Researcher: The target is an AMP-dependent synthetase and ligase from Enterobacteriaceae: MESLPGRKKDIIVRGGENISSREVEDILLQHPKIHDACVVAMPDERLGERSCAYVVLKAPHHSLSLEEVVAFFSRKRVAKYKYPEHIVVIEKLPRTASGKIQKFLLRKDIMRRLTQDVCE

The starting design is a 64-residue minibinder: QHMVAINKRRKIFYFEHDEKWFFMSPKKSLKESAKKIREAAKNDPDAMAEFEEGLKEYLKVLAQ

Where do they meet?

Modeller: All structures and binding outcomes here are computed, not measured. The binder's strands lie against a target helix bearing Phe104, Arg107, Met111 and Leu114, and against the target's Ala41 to Glu45 stretch. Binder loops reach charged target residues, including Lys9 and Asp117. This design is our first reference.

Researcher: Does the binder attach better after Arg10 to Ala, Glu19 to Pro and Phe23 to Leu?

Modeller: No, it is predicted to attach far less well. In the reference, Arg10 and Glu19 form salt bridges with target Asp117 and Arg107, while Phe23 rests on target Asp44 and Glu45. Losing those charges may hurt, but the mutant has no reliable pose to confirm it.

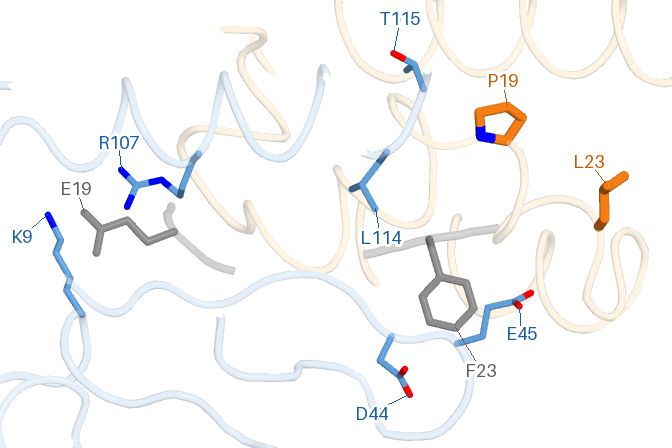
Phe23 to Leu and Glu19 to Pro, overlaid on the reference pose near target Lys9, Glu45 and Arg107, with old side chains gray, new ones orange and target residues blue. Throughout, dashed lines are the polar contacts of just the one model drawn; the text goes by what most predictions agree on, which may be fewer bonds.

Researcher: Does the Phe15 to Tyr mutant bind more tightly than the reference?

Modeller: No, predicted binding is essentially unchanged. Neither ring at this second-strand position keeps steady contact with the target, though binder Glu19 slips off target Lys9.

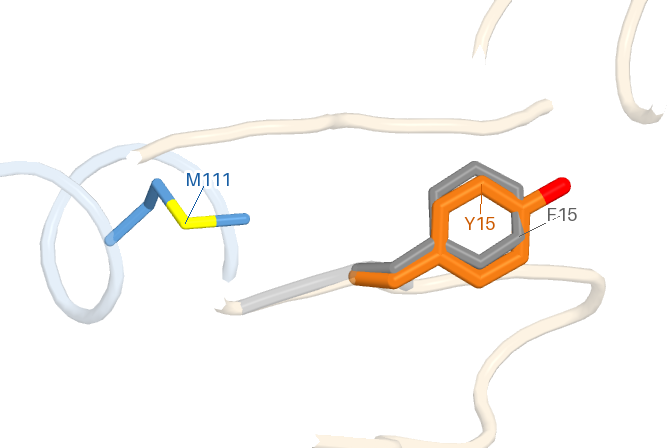
Phe15 to Tyr, with target Met111.

Researcher: If we change Gln1 to Ile, do we lose affinity?

Modeller: No, predicted affinity is kept. The terminal glutamine leans on target Phe104 and isoleucine does not, so that contact seems dispensable.

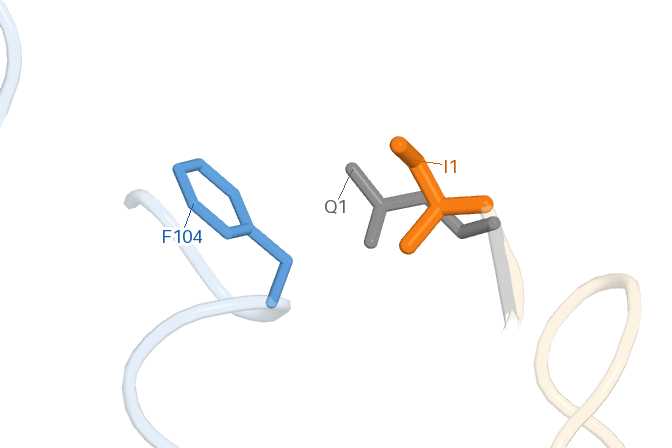
Gln1 to Ile, with target Phe104.

Researcher: Do Tyr14 to Val and Trp21 to Leu improve attachment?

Modeller: No, modelled attachment is weaker. Tyr14 covers target Pro43 and Leu114. Trp21, on the third strand, lies between the target's Ala41 to Pro43 segment and its helix, hydrogen bonding to the Ala41 backbone. Smaller side chains probably leave that space underfilled, although the mutant's placement is uncertain.

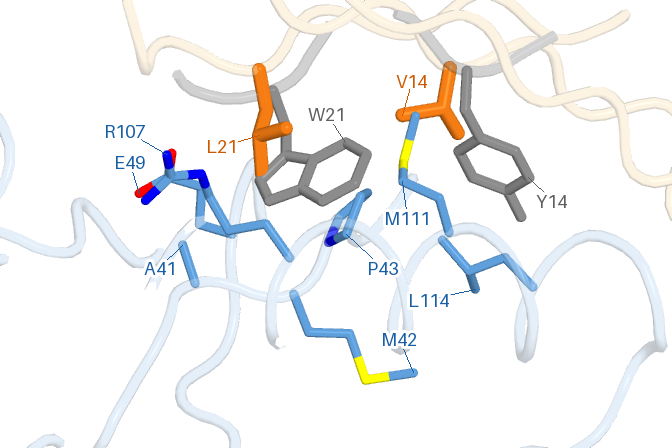
Trp21 to Leu and Tyr14 to Val, with target Ala41, Pro43, Met111 and Leu114.

Researcher: Is binding tighter with Glu19 to Trp, Ser25 to His and Lys27 to Tyr?

Modeller: No, it is predicted to be much weaker. These loop substitutions remove the charge that pairs with target Arg107 and the hydroxyl that bonds to target Glu45, which Lys27 only grazes. No dependable pose emerges, and their effects cannot be separated.

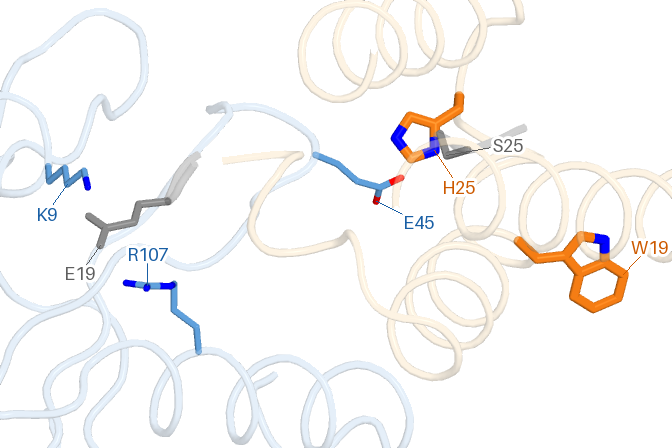
Glu19 to Trp and Ser25 to His, overlaid on the reference pose near target Lys9, Glu45 and Arg107.

Researcher: Does Ala5 to Gln cost affinity?

Modeller: Yes, computed affinity falls. Ala5, on the first strand, sets its methyl group against target Met111. The mutant cannot be placed with confidence, but a longer, polar side chain plausibly fits poorly against that methionine.

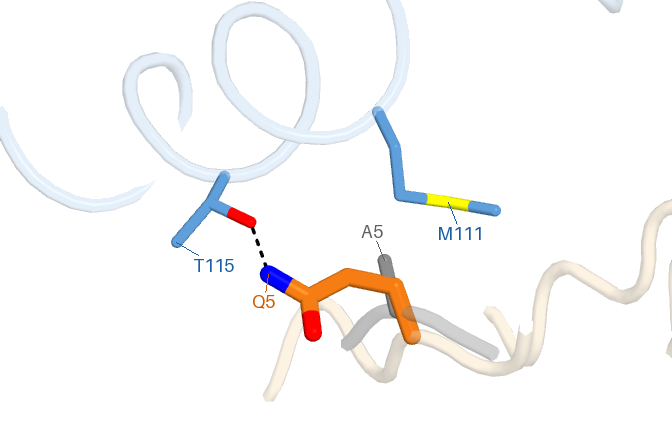
Ala5 to Gln, with target Met111 and Thr115.

Researcher: Does the binder attach better after Ile6 to Phe?

Modeller: No, it is expected to attach about as before. Either side chain only brushes target Thr115, so the ring seems to add little. Binder Ser25 loses its hydrogen bond to target Glu45 without evident cost.

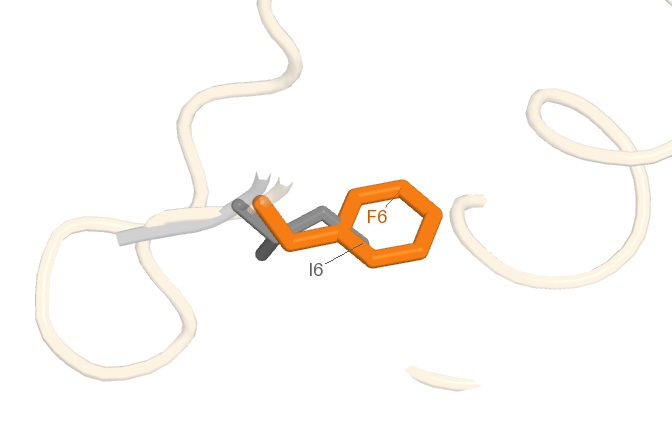
Ile6 to Phe, with no target residue near enough to draw.

Researcher: Do Ala5 to Ser and Asp18 to Glu tighten binding?

Modeller: No, predicted binding is weaker. Serine adds a hydroxyl where alanine meets the target's nonpolar Met111, whereas loop residue Asp18 hardly reaches target Lys9. I suspect position 5, but the pose is unresolved and either substitution could contribute.

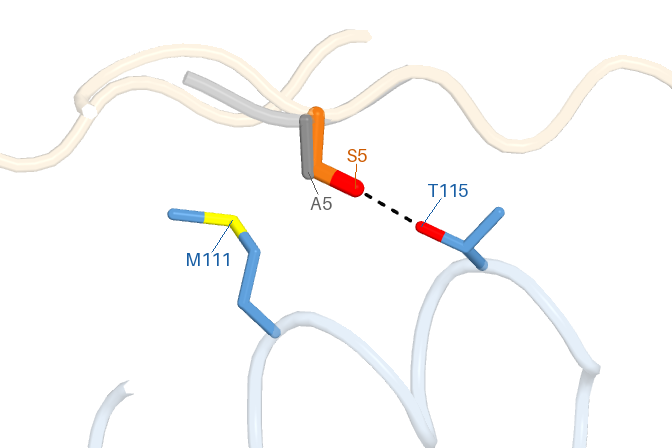
Ala5 to Ser, with target Met111 and Thr115.

Researcher: Do we lose affinity with Ala5 to Arg, Ile6 to Asn and Arg10 to Trp?

Modeller: Yes, predicted affinity falls sharply. Arginine at position 5 may crowd target Met111, and tryptophan cannot replace Arg10's salt bridge to target Asp117. Without a trustworthy pose, the cause remains an inference.

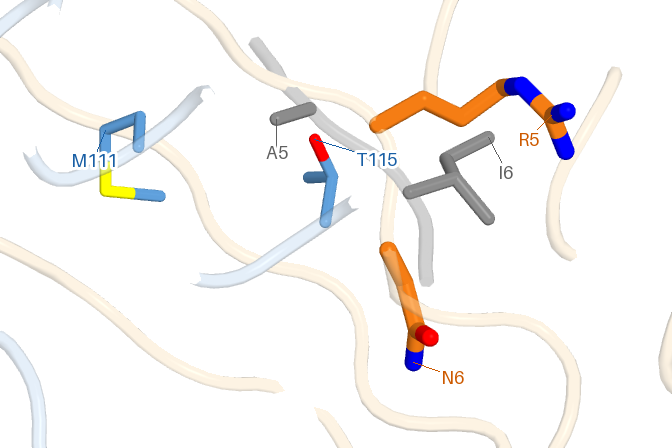
Ala5 to Arg and Ile6 to Asn, with target Met111 and Thr115.

Researcher: Does Tyr14 to Ile improve attachment?

Modeller: No, modelled attachment is about the same. Isoleucine still covers target Pro43 and Leu114 and adds Met111, while binder Phe23 also reaches Pro43. However, binder Met3 and Glu16 stop packing against target Arg107, and Trp21 loses its hydrogen bond to target Ala41. The gains and losses may cancel.

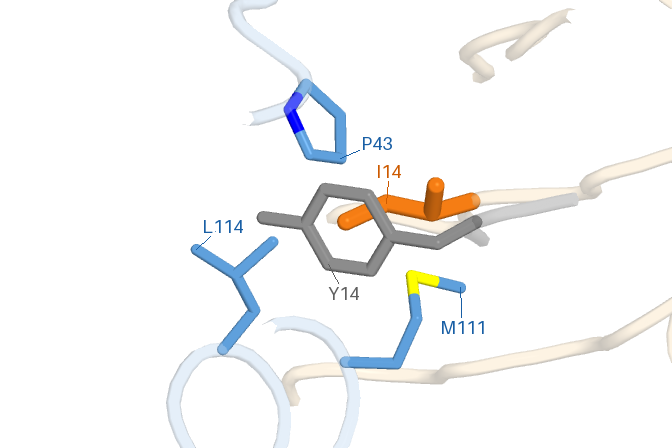
Tyr14 to Ile, with target Pro43, Met111 and Leu114.

Researcher: Does a mutant with Gln1 to Tyr, Ala5 to Lys and Trp21 to Met bind more tightly?

Modeller: No, computed binding is weaker. Lysine brings length and charge beside target Met111, and methionine lacks tryptophan's broad ring and hydrogen bond donor. Either could matter, but there is no clear pose to judge from.

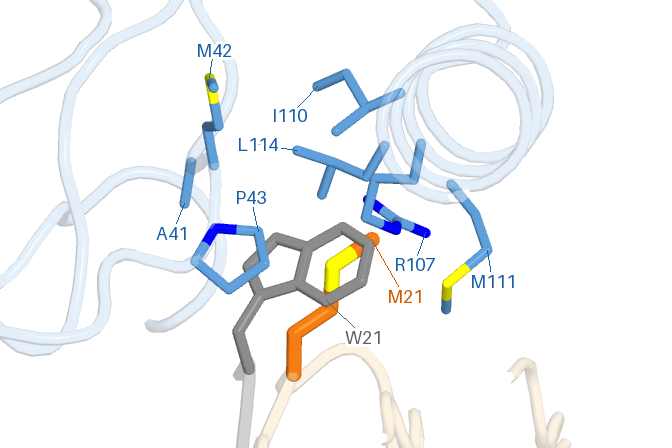
Trp21 to Met, with target Ala41, Pro43, Arg107 and Ile110.

Researcher: Do Gln1 to Leu and Phe23 to Lys cost affinity?

Modeller: Yes, predicted affinity drops. Gln1 touches target Phe104, and Phe23 lies against target Asp44 and Glu45. Lysine might seem suited to those acids, but the mutant finds no convincing pose, and the contacts do not explain the loss.

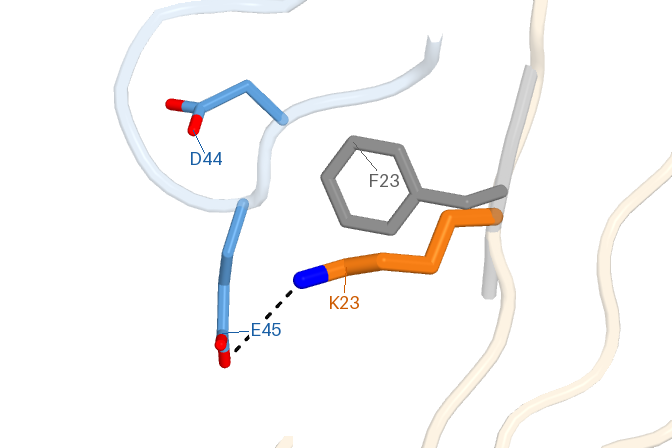
Phe23 to Lys, with target Asp44 and Glu45.

Researcher: Does the binder attach better after Phe23 to Val?

Modeller: Yes, it is predicted to attach far better, and this mutant replaces the starting design as the reference. Valine keeps contact with target Glu45 and trades Asp44 for Pro43. Binder Trp21 gains packing against target Glu49, and Ser25 against Glu45. Valine suits strands, and its nonpolar contact with proline may help this one settle against the target.

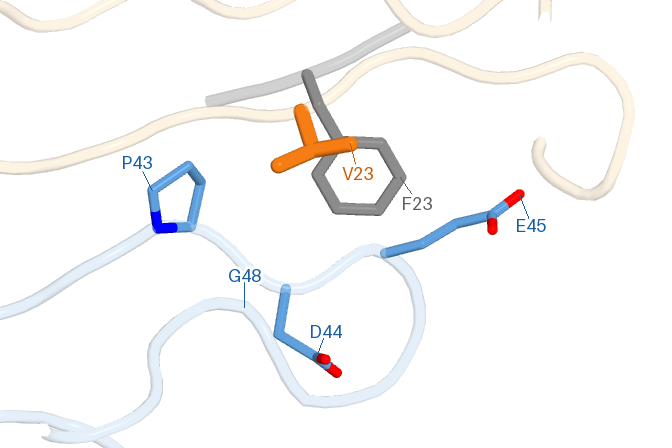
Phe23 to Val, with target Pro43, Asp44 and Glu45.

Researcher: Do Trp21 to Tyr and Ser25 to Tyr give tighter binding than that reference?

Modeller: No, predicted binding is far weaker. Trp21 spans target Ala41, Met42, Pro43, Glu49, Arg107, Ile110 and Met111, and Ser25 bonds to target Glu45. Tyrosine may underfill the first site or crowd the second, though the mutant's pose is unreliable.

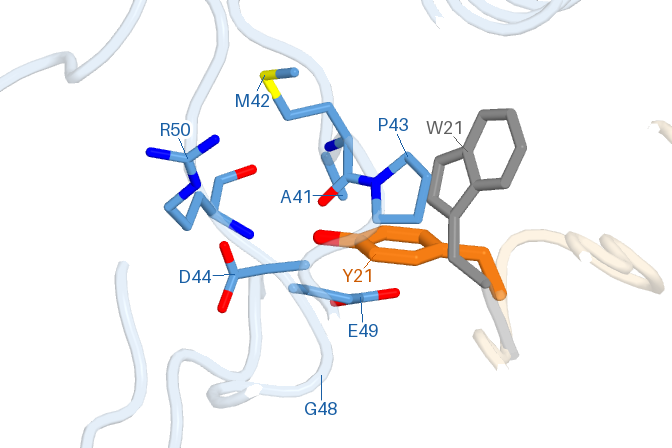
Trp21 to Tyr, overlaid on the reference pose near target Ala41, Met42, Pro43 and Glu49.

Researcher: If we make Ala5 to Phe and Asn7 to His, do we lose affinity?

Modeller: Yes, computed affinity falls steeply. Phenylalanine touches target Met111 and Thr115, histidine meets target Thr115 and Asp117, and binder Lys20 gains a hydrogen bond to the target's Lys8 backbone. Yet Asn7's hydrogen bond to the target's Leu114 backbone is gone. That loss, or bulk at position 5, may outweigh the added contacts.

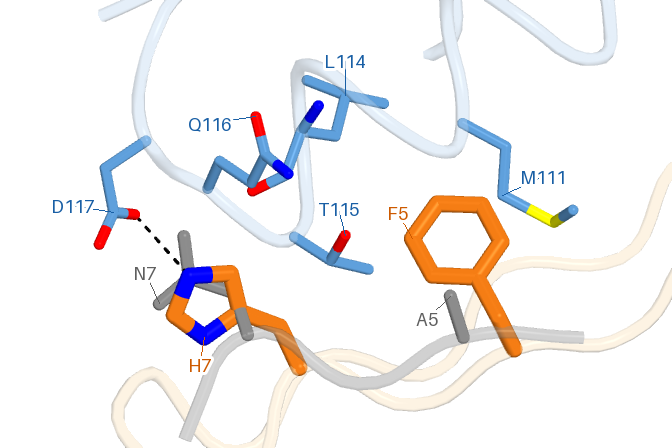
Asn7 to His and Ala5 to Phe, with target Met111, Leu114, Thr115 and Asp117.

Researcher: Is attachment better after Phe13 to Leu, Lys20 to Arg and Lys28 to Met?

Modeller: Yes, modelled attachment improves, and all three enter the reference. Arg20, on the third strand, keeps lysine's hydrogen bond to the target's Ile11 backbone, adds one to its Lys8 backbone and pairs with its Glu49. Binder Asp18 gains a salt bridge to target Lys8, and Glu19 a hydrogen bond to the target's Lys9 backbone. Positions 13 and 28 make little or no contact, so arginine's versatile guanidinium group is the likeliest cause, though no mutant isolates it.

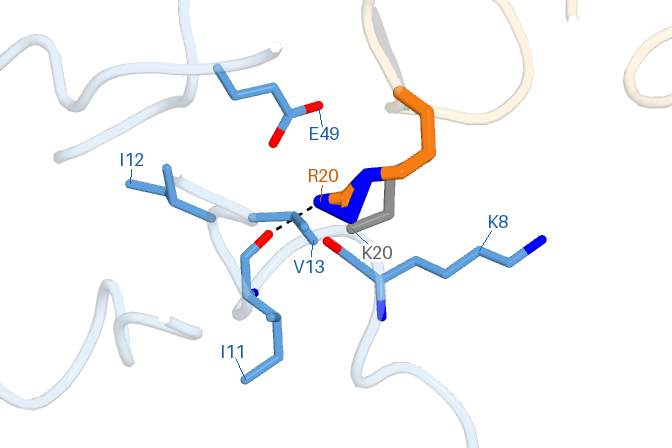
Lys20 to Arg, with target Lys8, Ile11 and Glu49.

Researcher: Does the mutant with Ala5 to Gly and Glu16 to Leu bind more tightly?

Modeller: Yes, predicted binding is tighter, and both are carried forward. Leucine, on the second strand, gives up the salt bridge to target Arg107 but still lies against it and also reaches target Phe104. Glycine only skims target Met111 and Thr115, and binder Met3 leaves Arg107. Nonpolar packing may be worth more than the charge pair, or glycine may ease a tight fit.

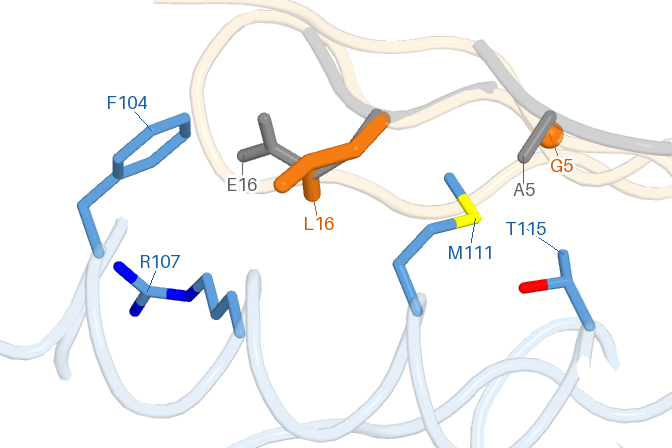
Glu16 to Leu and Ala5 to Gly, with target Phe104, Arg107 and Met111.

Researcher: Do we lose affinity with Glu19 to Asp, Val23 to Arg and Lys56 to Ala?

Modeller: No, predicted affinity holds about level, and the reference stays. Aspartate makes a salt bridge with target Arg107, and arginine retains valine's contacts with target Pro43 and Glu45, so position 23 need not be small. Binder Trp21 gains target Leu114, while Ser25 lets go of Glu45. Position 56, on the binder's second helix, has no steady contact either way.

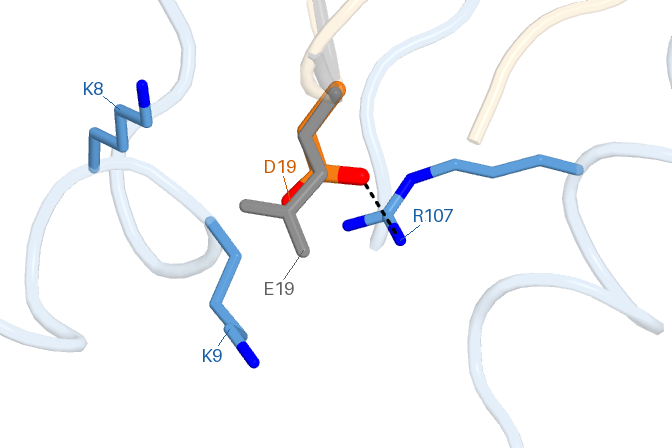
Glu19 to Asp, with target Lys8, Lys9 and Arg107.

Researcher: Which design ranks best overall?

Modeller: The one combining Ala5 to Gly, Phe13 to Leu, Glu16 to Leu, Lys20 to Arg, Phe23 to Val and Lys28 to Met. It is predicted to bind far better than the start, with a confidently modelled interface.

Its sequence is: QHMVGINKRRKILYFLHDERWFVMSPKMSLKESAKKIREAAKNDPDAMAEFEEGLKEYLKVLAQ

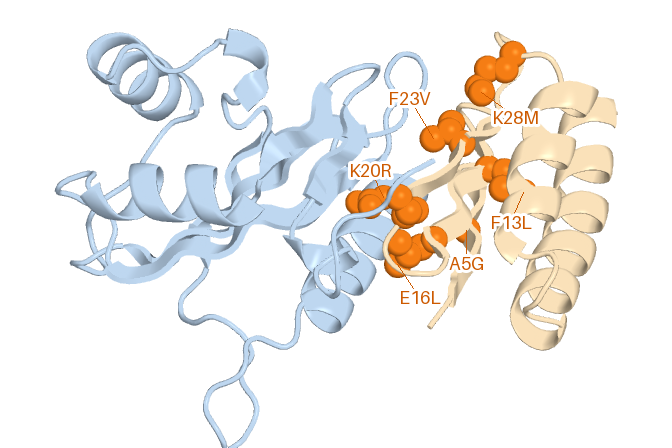
The final complex, with the target pale blue, the binder pale orange and side chains that differ from the start as orange spheres.

Researcher: What does this target want from a binder?

Modeller: The predictions favor a nonpolar center: Trp21 between the target's Ala41 to Pro43 segment and its helix, tyrosine or isoleucine at 14 over target Pro43 and Leu114, and Val23 against target Pro43 and Glu45. Valine in place of phenylalanine is the only gain traced to a single substitution. In combination with other changes, they also favor Leu16 against target Phe104 and Arg107, and Arg20 bonding to target Glu49 and the Ile11 backbone.

They argue against anything larger than alanine at binder position 5, opposite target Met111. Replacing Trp21 or Asn7, or removing the loop charges at 10 and 19, also looks risky, although that evidence comes only from combined substitutions.